# Fitting an antibody to a Deinococcus acetyltransferase domain

An arginine stood out in a loop of the target, an N-acetyltransferase domain-containing protein from Deinococcus. It offered a binder both a positive charge to pair with and a long side chain to lean on, with strands and helices completing the site.

Target sequence: MYVGFLASTQGGEVVAGAGLLVLEWGPSRGDPQPYRARVVNIWTHPDWRRQGLAREGVLACLDAARQRGVTRLSLGTTAAAQGLYASLGFRGSATEMTLVL

Starting antibody Fv: VH: DVQLQESGPSLVKPSQTLSLTCSVTGDVNTWSMWSWIRKFPGNRLEYMGYVNFNGDTDYNPSLKSRISITRDTSKNQYYLDLNSVTTEDTATYYCANTLGQYWGQGTLVTVSA VL: DIVLTQSPATLSVTPGNSVSLSCRASQSVQDYLHWYQQKSHESPRLLIKYADDRMSGIPSRFSGSGSGTDFTLSINSVETEDFGMYFCQQNLYYPFTFGGGTKLEIK

Predicted starting complex, target first:
Amino acid sequence: MYVGFLASTQGGEVVAGAGLLVLEWGPSRGDPQPYRARVVNIWTHPDWRRQGLAREGVLACLDAARQRGVTRLSLGTTAAAQGLYASLGFRGSATEMTLVL
Amino acid sequence: DVQLQESGPSLVKPSQTLSLTCSVTGDVNTWSMWSWIRKFPGNRLEYMGYVNFNGDTDYNPSLKSRISITRDTSKNQYYLDLNSVTTEDTATYYCANTLGQYWGQGTLVTVSA
Amino acid sequence: DIVLTQSPATLSVTPGNSVSLSCRASQSVQDYLHWYQQKSHESPRLLIKYADDRMSGIPSRFSGSGSGTDFTLSINSVETEDFGMYFCQQNLYYPFTFGGGTKLEIK
């Protein structure tokens, strides 16, 4: 399931976006609810950067996850954005592994 | 351009609720966050809290049991309620967008018997 | 809470001279540090966002520098309209906090 958010000016120009993927993960130890979520598609139009819009988008995603009872979220980050996400409570993990087939 | 204006009483008695309105006009985007900040006598600024575009709030822990920030997006108005005030709540109250680009003119609220 | 310590508390300066104002954070705020000016009976005015990004319409004699915990606002050739209070503010960690301010006054 995807939940999307768009920021627009009063003239209707879309200037920022944020997305939440809600995934069926199955229950885990200490967390019986079966869903996890991933924050995706965080972007800000270049002319609107450094105004806090990325923070707003992530906060909207966290709210949407809480409303569904989701307690675990992840995201991928750039080096430039890591500080913002850490300030919101995200922690890095050395245990994630990926495979390209 | 964006304009903000605070309104509400200038005098409030101890133990009452301080209620203020921030009216916003001009060109804002749909993800704007609106904050309340106060300035005490002696030039100390305190960030009180904000409300985001989803209606979620986050309050300074020093005020958590007494503060409420709400909104009416159809009127583009944002409200501060501060319960159980004392003379220590005497301050100039500002609304602003959270980045601090736009500020209201400020309203002095005096708490006295 | 992140404590922002501004120094000096008061700067007396003759117009035409240059000054530097210091803001030190109790822990790293990266570049999420902003500078405001507030003149008597006016609202705060954002001068510099994100440590060094001067707002549109702010004179080039204002500049910011620093990252992490140590930040500086510089004013080259102070003009009479520059006198007033200067505050730093961080917005990385909640609650967002302000420094105690530096008063810039005429010598």

All structures and effects of sequence changes were inferred from computer predictions, not measured. Binder residues carry H: or L: for the heavy or light chain, and target residues have no prefix. Numbering runs sequentially along each chain.

At the start, light-chain aspartates surrounded that arginine, Arg50, while H:Trp31 lay against the target's strands and a helix. Each design was built from, and compared with, the best so far, called the baseline.

## 1. L:Gln30→Asp

With L:Gln30→Asp, predicted binding came out stronger than for the starting design. In CDR-L1, the glutamine had rested against Gly83, whereas the shorter, negative aspartate only grazed it. That reduced contact did not explain the gain. The replacement was carried forward.

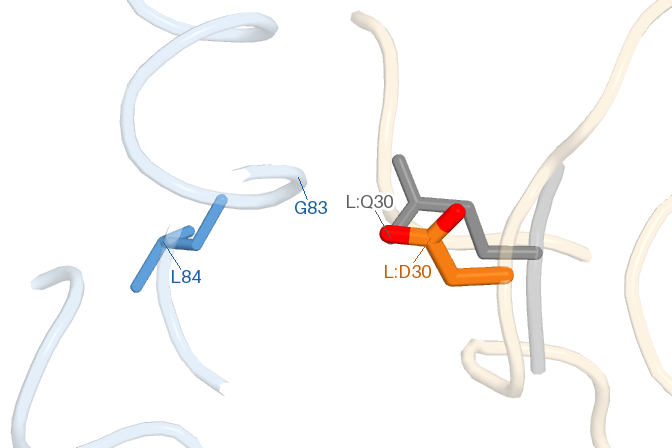
L:Gln30→Asp beside Gly83 and Leu84, with the old side chain gray, the new one orange and target residues blue. Only one of the repeated predictions is pictured each time, with dashes for its possible hydrogen bonds; a bond that most other predictions lack is treated as absent in the text.

## 2. L:Lys49→Gln and L:Tyr50→Trp

With L:Lys49→Gln and L:Tyr50→Trp installed, the antibody was predicted to be a far inferior binder. The framework lysine had hydrogen-bonded to the backbone of Arg50, while the CDR-L2 tyrosine lay against that arginine and bonded to it through its own backbone. The new complex could not be placed reliably. Lost charge or a bulkier ring may have upset this close fit.

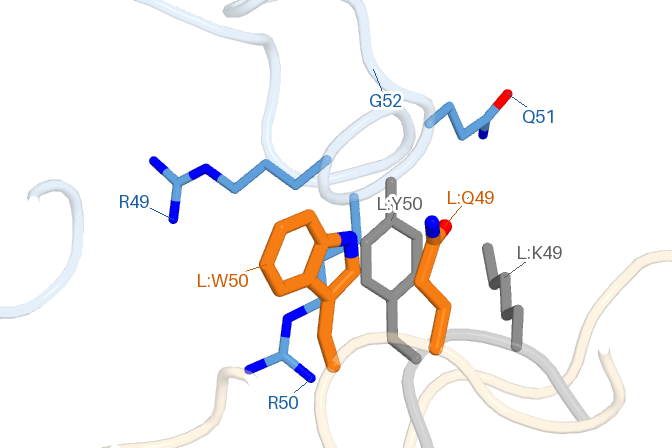
L:Lys49→Gln and L:Tyr50→Trp with the target loop from Arg49 to Gly52.

## 3. H:Thr30→Leu and L:Tyr50→Trp

Consider H:Thr30→Leu with L:Tyr50→Trp. The pair badly hurt predicted binding. In CDR-H1, the threonine had nestled against Ser8 and hydrogen-bonded to its backbone, a job leucine's side chain cannot do. No dependable arrangement emerged. The tryptophan beside Arg50, shared with the previous design, was a suspect, though it was not tested alone.

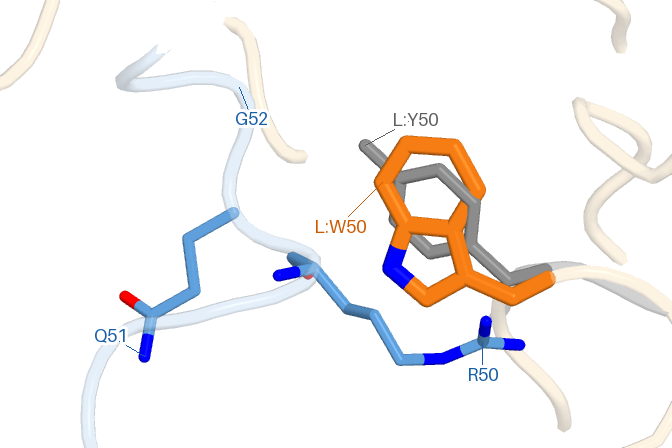
L:Tyr50→Trp near Arg50, Gln51 and Gly52, overlaid on the baseline's pose.

## 4. H:Val28→Met

With H:Val28→Met, computed binding came out far weaker than for the baseline. This CDR-H1 valine had sat against Trp48, and replacing it was enough to leave the binding geometry uncertain. A compact, branched side chain probably suited that spot better than a long, flexible one.

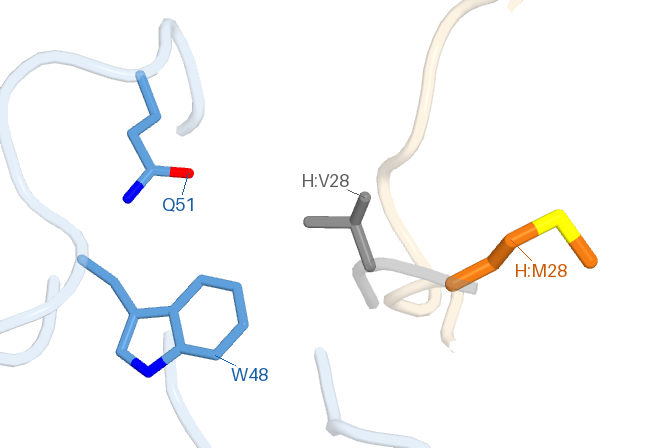
H:Val28→Met near Trp48 and Gln51, overlaid on the baseline's pose.

## 5. H:Met33→Ala and H:Asn52→Arg

With H:Met33→Ala and H:Asn52→Arg installed, the design was modelled as a superior binder. In CDR-H2, the asparagine had only brushed Glu56, but arginine lay along Leu59 and formed a salt bridge with Asp63. In CDR-H1, alanine gave up most of methionine's contact with Glu56.

A long, positive side chain plausibly suited this acidic helix, and the smaller neighbour may have made room for it. Both replacements entered the baseline, their contributions unseparated.

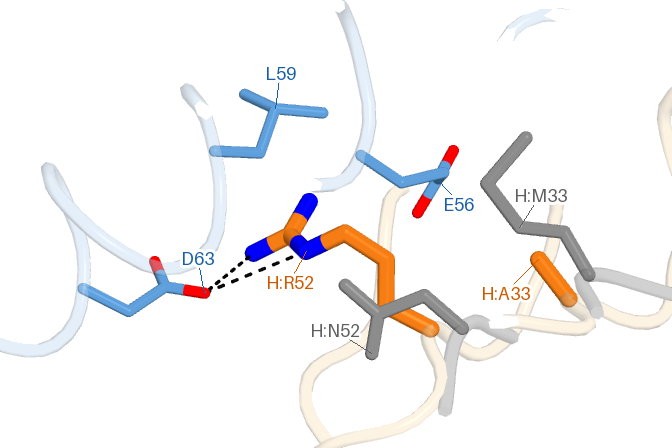
H:Met33→Ala and H:Asn52→Arg with Glu56, Leu59 and Asp63.

## 6. H:Asp27→His and L:Leu92→Asn

Next came H:Asp27→His with L:Leu92→Asn. They sharply reduced predicted binding. The CDR-H1 aspartate had touched Gln10. The CDR-L3 leucine had rested on Ser87, its backbone hydrogen-bonding to Arg55 and Ser87. Without a trustworthy new structure, the cost of losing a charge could not be told from that of losing a hydrophobic side chain.

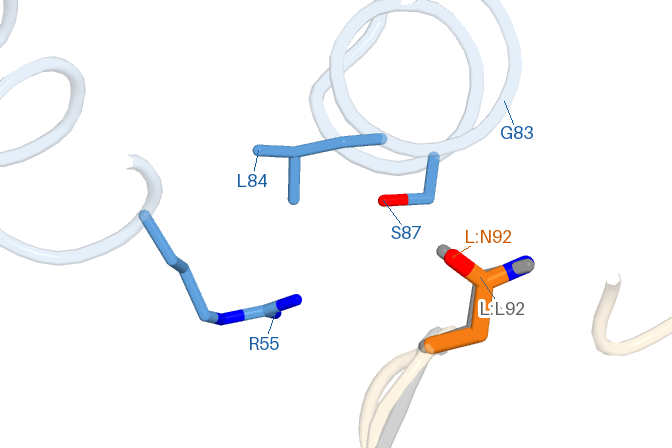
L:Leu92→Asn among Arg55, Gly83, Leu84 and Ser87, overlaid on the baseline's pose.

## 7. H:Trp31→Leu and L:Leu92→Glu

With H:Trp31→Leu and L:Leu92→Glu, modelled binding came out far weaker. The CDR-H1 tryptophan had covered strand residues Phe5 to Ala7 and Ala16 to Ala18, plus helical Leu53 and Gly57, and hydrogen-bonded to the backbone of Leu6. The new contacts were unresolved, but leucine could supply neither that broad surface nor a side-chain hydrogen bond. The added charge near Ser87 may also have mattered.

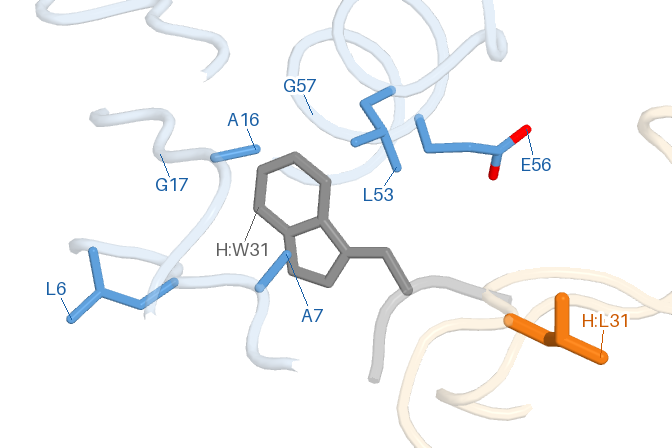
H:Trp31→Leu among residues including Leu6, Ala16, Leu53 and Gly57, overlaid on the baseline's pose.

## 8. H:Ala33→Gly and H:Asp56→Ser

With H:Ala33→Gly and H:Asp56→Ser in place, the antibody was predicted to be a better binder. The CDR-H2 aspartate had pressed its negative charge close to Asp63, whereas neutral serine hydrogen-bonded to it. Glycine lost alanine's faint contact with Glu56. Relief of repulsion seemed the likeliest explanation, although neither replacement was isolated. Both were carried forward.

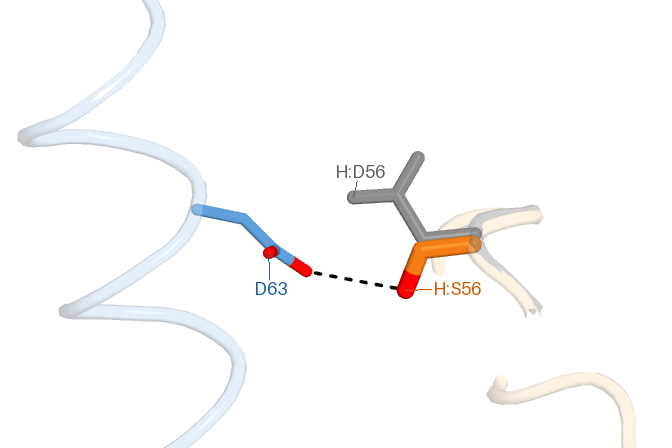
H:Asp56→Ser beside Asp63.

## 9. H:Phe53→Tyr and L:Asp31→Asn

Take H:Phe53→Tyr with L:Asp31→Asn. Together they hurt predicted binding. The CDR-H2 phenylalanine had lain against Glu56 and Ala60, which tyrosine scarcely reached, and neutralizing the CDR-L1 aspartate removed its salbridge-forming charge beside Arg50.

Hydrogen bonds from H:Ser56 to Asp63 and from L:Tyr50 to Arg50 and Gly52 also vanished. New packing elsewhere against Glu56 and Arg50 apparently did not compensate.

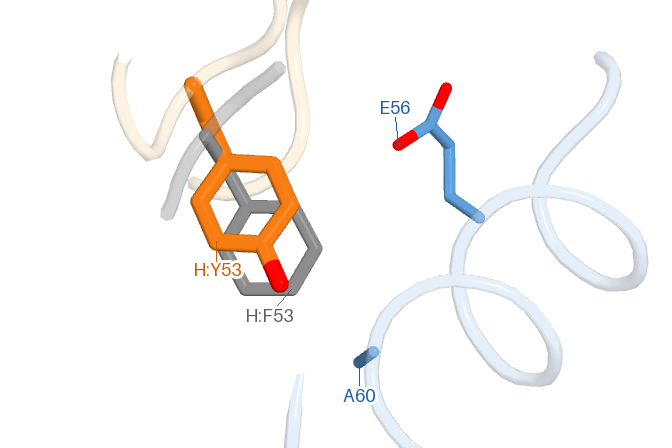
H:Phe53→Tyr beside Glu56 and Ala60.

## 10. H:Trp31→Ile and L:Leu92→His

With H:Trp31→Ile and L:Leu92→His, expected binding fell far below the baseline. The complex had no reliable geometry. Isoleucine, like leucine, was probably too small to span the strands and helix as tryptophan had, and its side chain could not bond to Leu6. Histidine near Ser87 may have added to the loss.

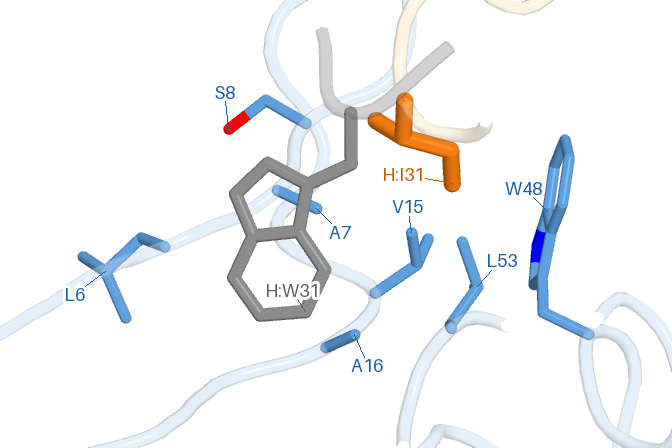
H:Trp31→Ile among residues including Leu6, Ala7, Trp48 and Leu53.

## 11. H:Val28→Phe and L:Leu92→Ser

With H:Val28→Phe and L:Leu92→Ser installed, the design was computed to be a much poorer binder. Phenylalanine lost valine's contact with Trp48 and merely skimmed Gln10. Serine kept the backbone hydrogen bonds to Arg55 and Ser87 but lost leucine's packing.

H:Gly26 gained a bond to Gln10, and L:Tyr32 gained contacts with Gly83 and Leu84, which suggested that the lost side-chain fit mattered more than these additions.

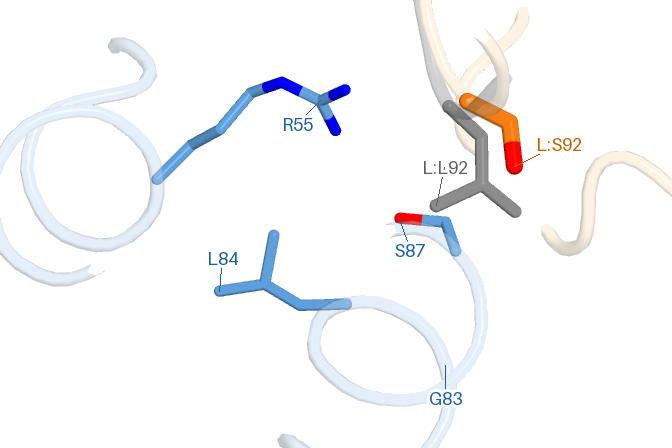
L:Leu92→Ser with Arg55, Gly83, Leu84 and Ser87.

## 12. H:Thr30→Ser and H:Ser32→Gln

Now for H:Thr30→Ser and H:Ser32→Gln, both in CDR-H1. They left predicted binding about the same. Serine kept threonine's hydroxyl and its hydrogen bonds with Ser8, losing only the packing, so the methyl group seemed dispensable. Neither H:Ser32 nor its replacement engaged the target consistently. The baseline stayed as it was.

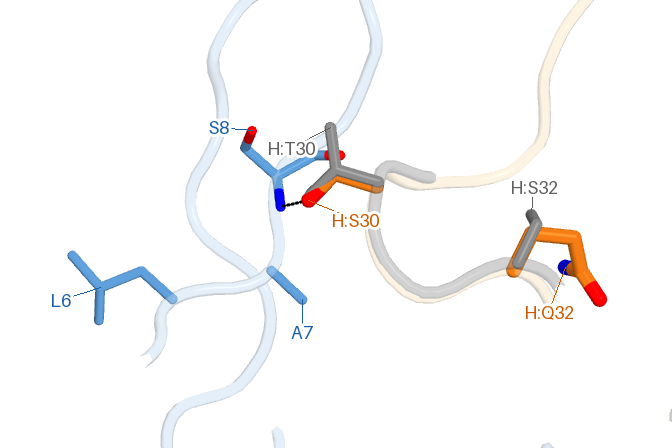
H:Thr30→Ser and H:Ser32→Gln with Leu6, Ala7 and Ser8.

## 13. L:Asp30→Gln and L:Tyr93→Gln

With L:Asp30→Gln and L:Tyr93→Gln, predicted binding came out weaker. The restored L:Gln30 leaned on Gly83 and bonded to its backbone, where aspartate had hardly made contact. In CDR-L3, tyrosine's packing against Ser87 gave way to a glancing touch on Arg55. Losing the ring may have hurt, but design 1 had also favored L:Asp30 despite its sparser contacts.

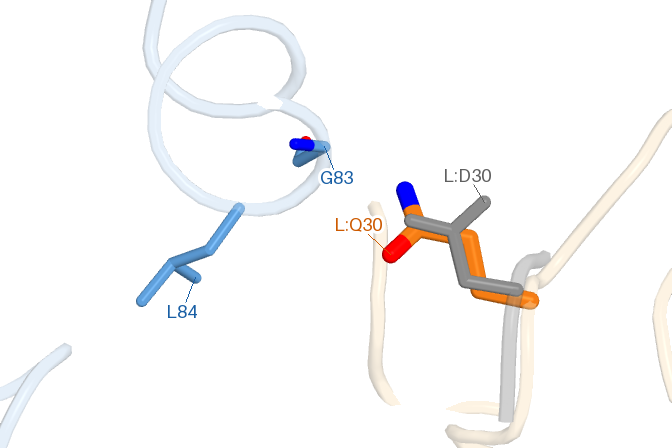
L:Asp30→Gln beside Gly83 and Leu84.

## 14. H:Asn29→Leu and H:Asp58→Ser

With H:Asn29→Leu and H:Asp58→Ser installed, the antibody was modelled as an inferior binder. In CDR-H1, leucine kept asparagine's contact with Trp48 and added Thr9, Val15 and Leu53, but H:Val28 lost its hold on Trp48. The hydrophobic newcomer may have displaced its neighbour. In CDR-H2, neither H:Asp58 nor serine made lasting target contact, though an indirect effect remained possible.

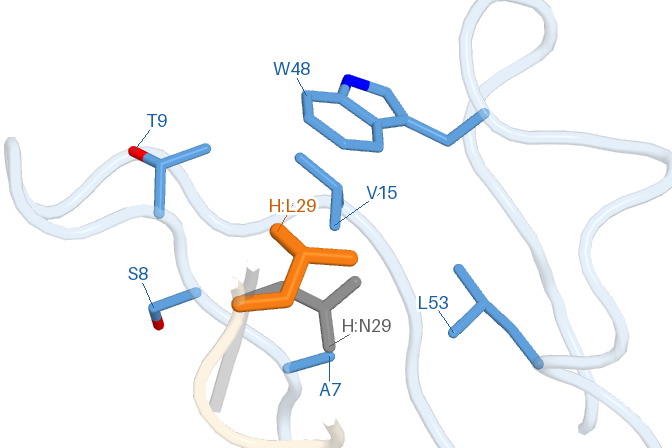
H:Asn29→Leu among residues including Thr9, Val15, Trp48 and Leu53.

## 15. H:Asn29→Ile and L:Asp53→Glu

Consider H:Asn29→Ile with L:Asp53→Glu. The pair weakened computed binding. Isoleucine reached Ser8, Thr9 and Leu53 as well as Trp48, and H:Asp27 settled against Gln10, but H:Val28 again parted from Trp48. In CDR-L2, the longer glutamate made fuller contact with Arg50, while L:Asp52 lost its salt bridge there. Each replacement may have gained contact at a neighbour's expense.

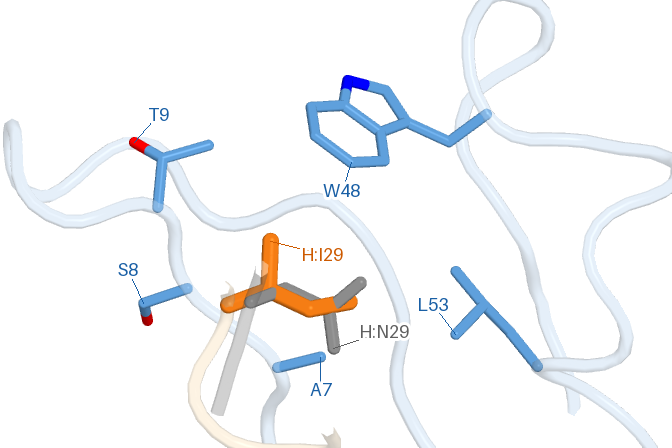
H:Asn29→Ile with Ala7, Ser8, Thr9, Trp48 and Leu53.

## 16. L:Asp30→Phe and L:Leu92→His

With L:Asp30→Phe and L:Leu92→His, predicted binding came out far weaker than for the baseline. Both new rings rested on Gly83, and L:Tyr32 gained a bond to the backbone of Leu84. Histidine kept leucine's contacts with Ser87 but lost the backbone hydrogen bond to Arg55. The rings may have crowded this helix, though the contacts hardly explained so large a drop.

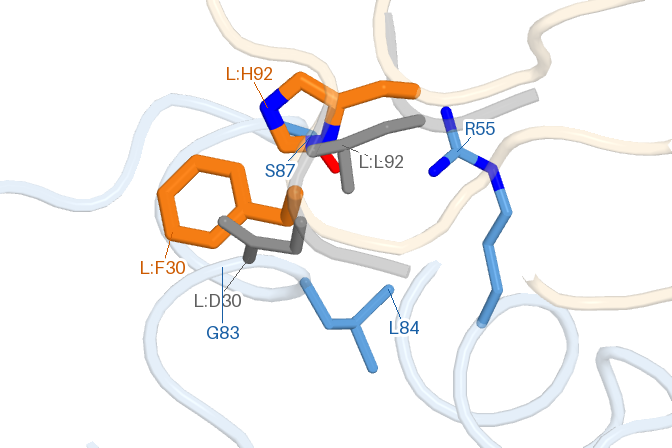
L:Asp30→Phe and L:Leu92→His with Arg55, Gly83, Leu84 and Ser87.

## 17. H:Phe53→Leu and L:Tyr93→Lys

With H:Phe53→Leu and L:Tyr93→Lys in place, the design was expected to be a far inferior binder. Leucine did not maintain phenylalanine's contacts with Glu56 and Ala60, and H:Arg52 also slipped off Glu56. Lysine still lay against Ser87. The lost packing suggested that the acidic helix favored a flat ring, although lysine's charge could have contributed.

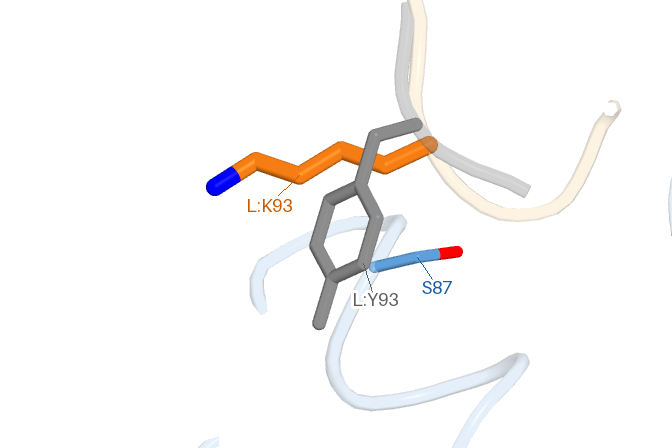
L:Tyr93→Lys beside Ser87.

## 18. H:Ser56→Gly and H:Gln101→Glu

Take H:Ser56→Gly with H:Gln101→Glu. They made little difference to predicted binding. Glycine gave up serine's hydrogen bond to Asp63, and the CDR-H3 glutamate lost a marginal contact with Gln51. This suggested that avoiding a negative charge beside Asp63 mattered more than the serine's bond. Neither replacement was kept.

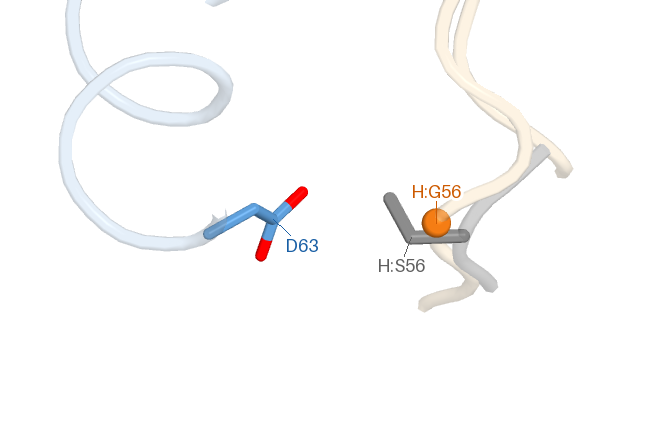
H:Ser56→Gly beside Asp63.

## The resulting antibody

Design 8 was the best overall, with predicted binding far stronger than at the start. It carried L:Gln30→Asp, H:Met33→Gly (by way of alanine), H:Asn52→Arg and H:Asp56→Ser, and its interface was modelled with confidence.

Final sequence: VH: DVQLQESGPSLVKPSQTLSLTCSVTGDVNTWSGWSWIRKFPGNRLEYMGYVRFNGSTDYNPSLKSRISITRDTSKNQYYLDLNSVTTEDTATYYCANTLGQYWGQGTLVTVSA VL: DIVLTQSPATLSVTPGNSVSLSCRASQSVDDYLHWYQQKSHESPRLLIKYADDRMSGIPSRFSGSGSGTDFTLSINSVETEDFGMYFCQQNLYYPFTFGGGTKLEIK

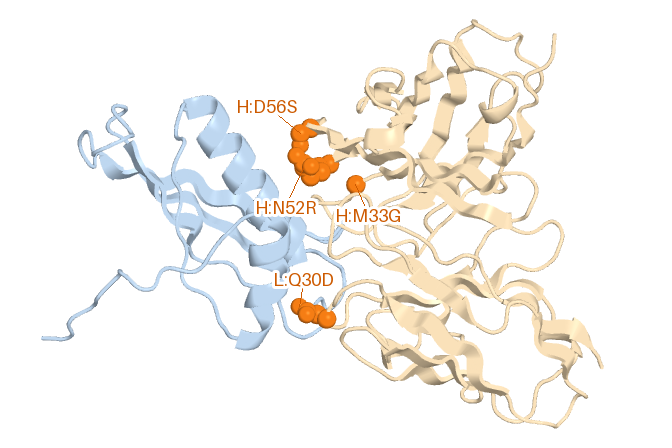
The whole final complex, with the target pale blue, the binder pale orange and side chains that differ from the start as orange spheres.

## What this target wants from a binder

Around the strands and Trp48, the predictions favored a broad aromatic ring at H:Trp31, a small hydroxyl-bearing residue at H:Thr30 and a compact side chain at H:Val28. Along the acidic helix, they favored positive H:Arg52 reaching Asp63, the plain ring of H:Phe53 on Glu56 and Ala60, and small, neutral residues at H:33 and H:56.

On the light chain, they favored negative L:Asp31 and L:Asp52 around Arg50, supported by L:Lys49 and L:Tyr50. They also favored L:Leu92 and L:Tyr93 against Ser87, and aspartate over glutamine at L:30. Every design that replaced L:Leu92 fared far worse, though each carried a second replacement. Such pairing made most of these preferences inferences.

The predictions argued against a negative charge facing Asp63, larger side chains at H:28 or L:50, smaller ones at H:31 or H:53, and branched hydrophobic residues at H:29. They tended to favor matching the target's charges and preserving a snug fit over adding contacts at a neighbour's expense.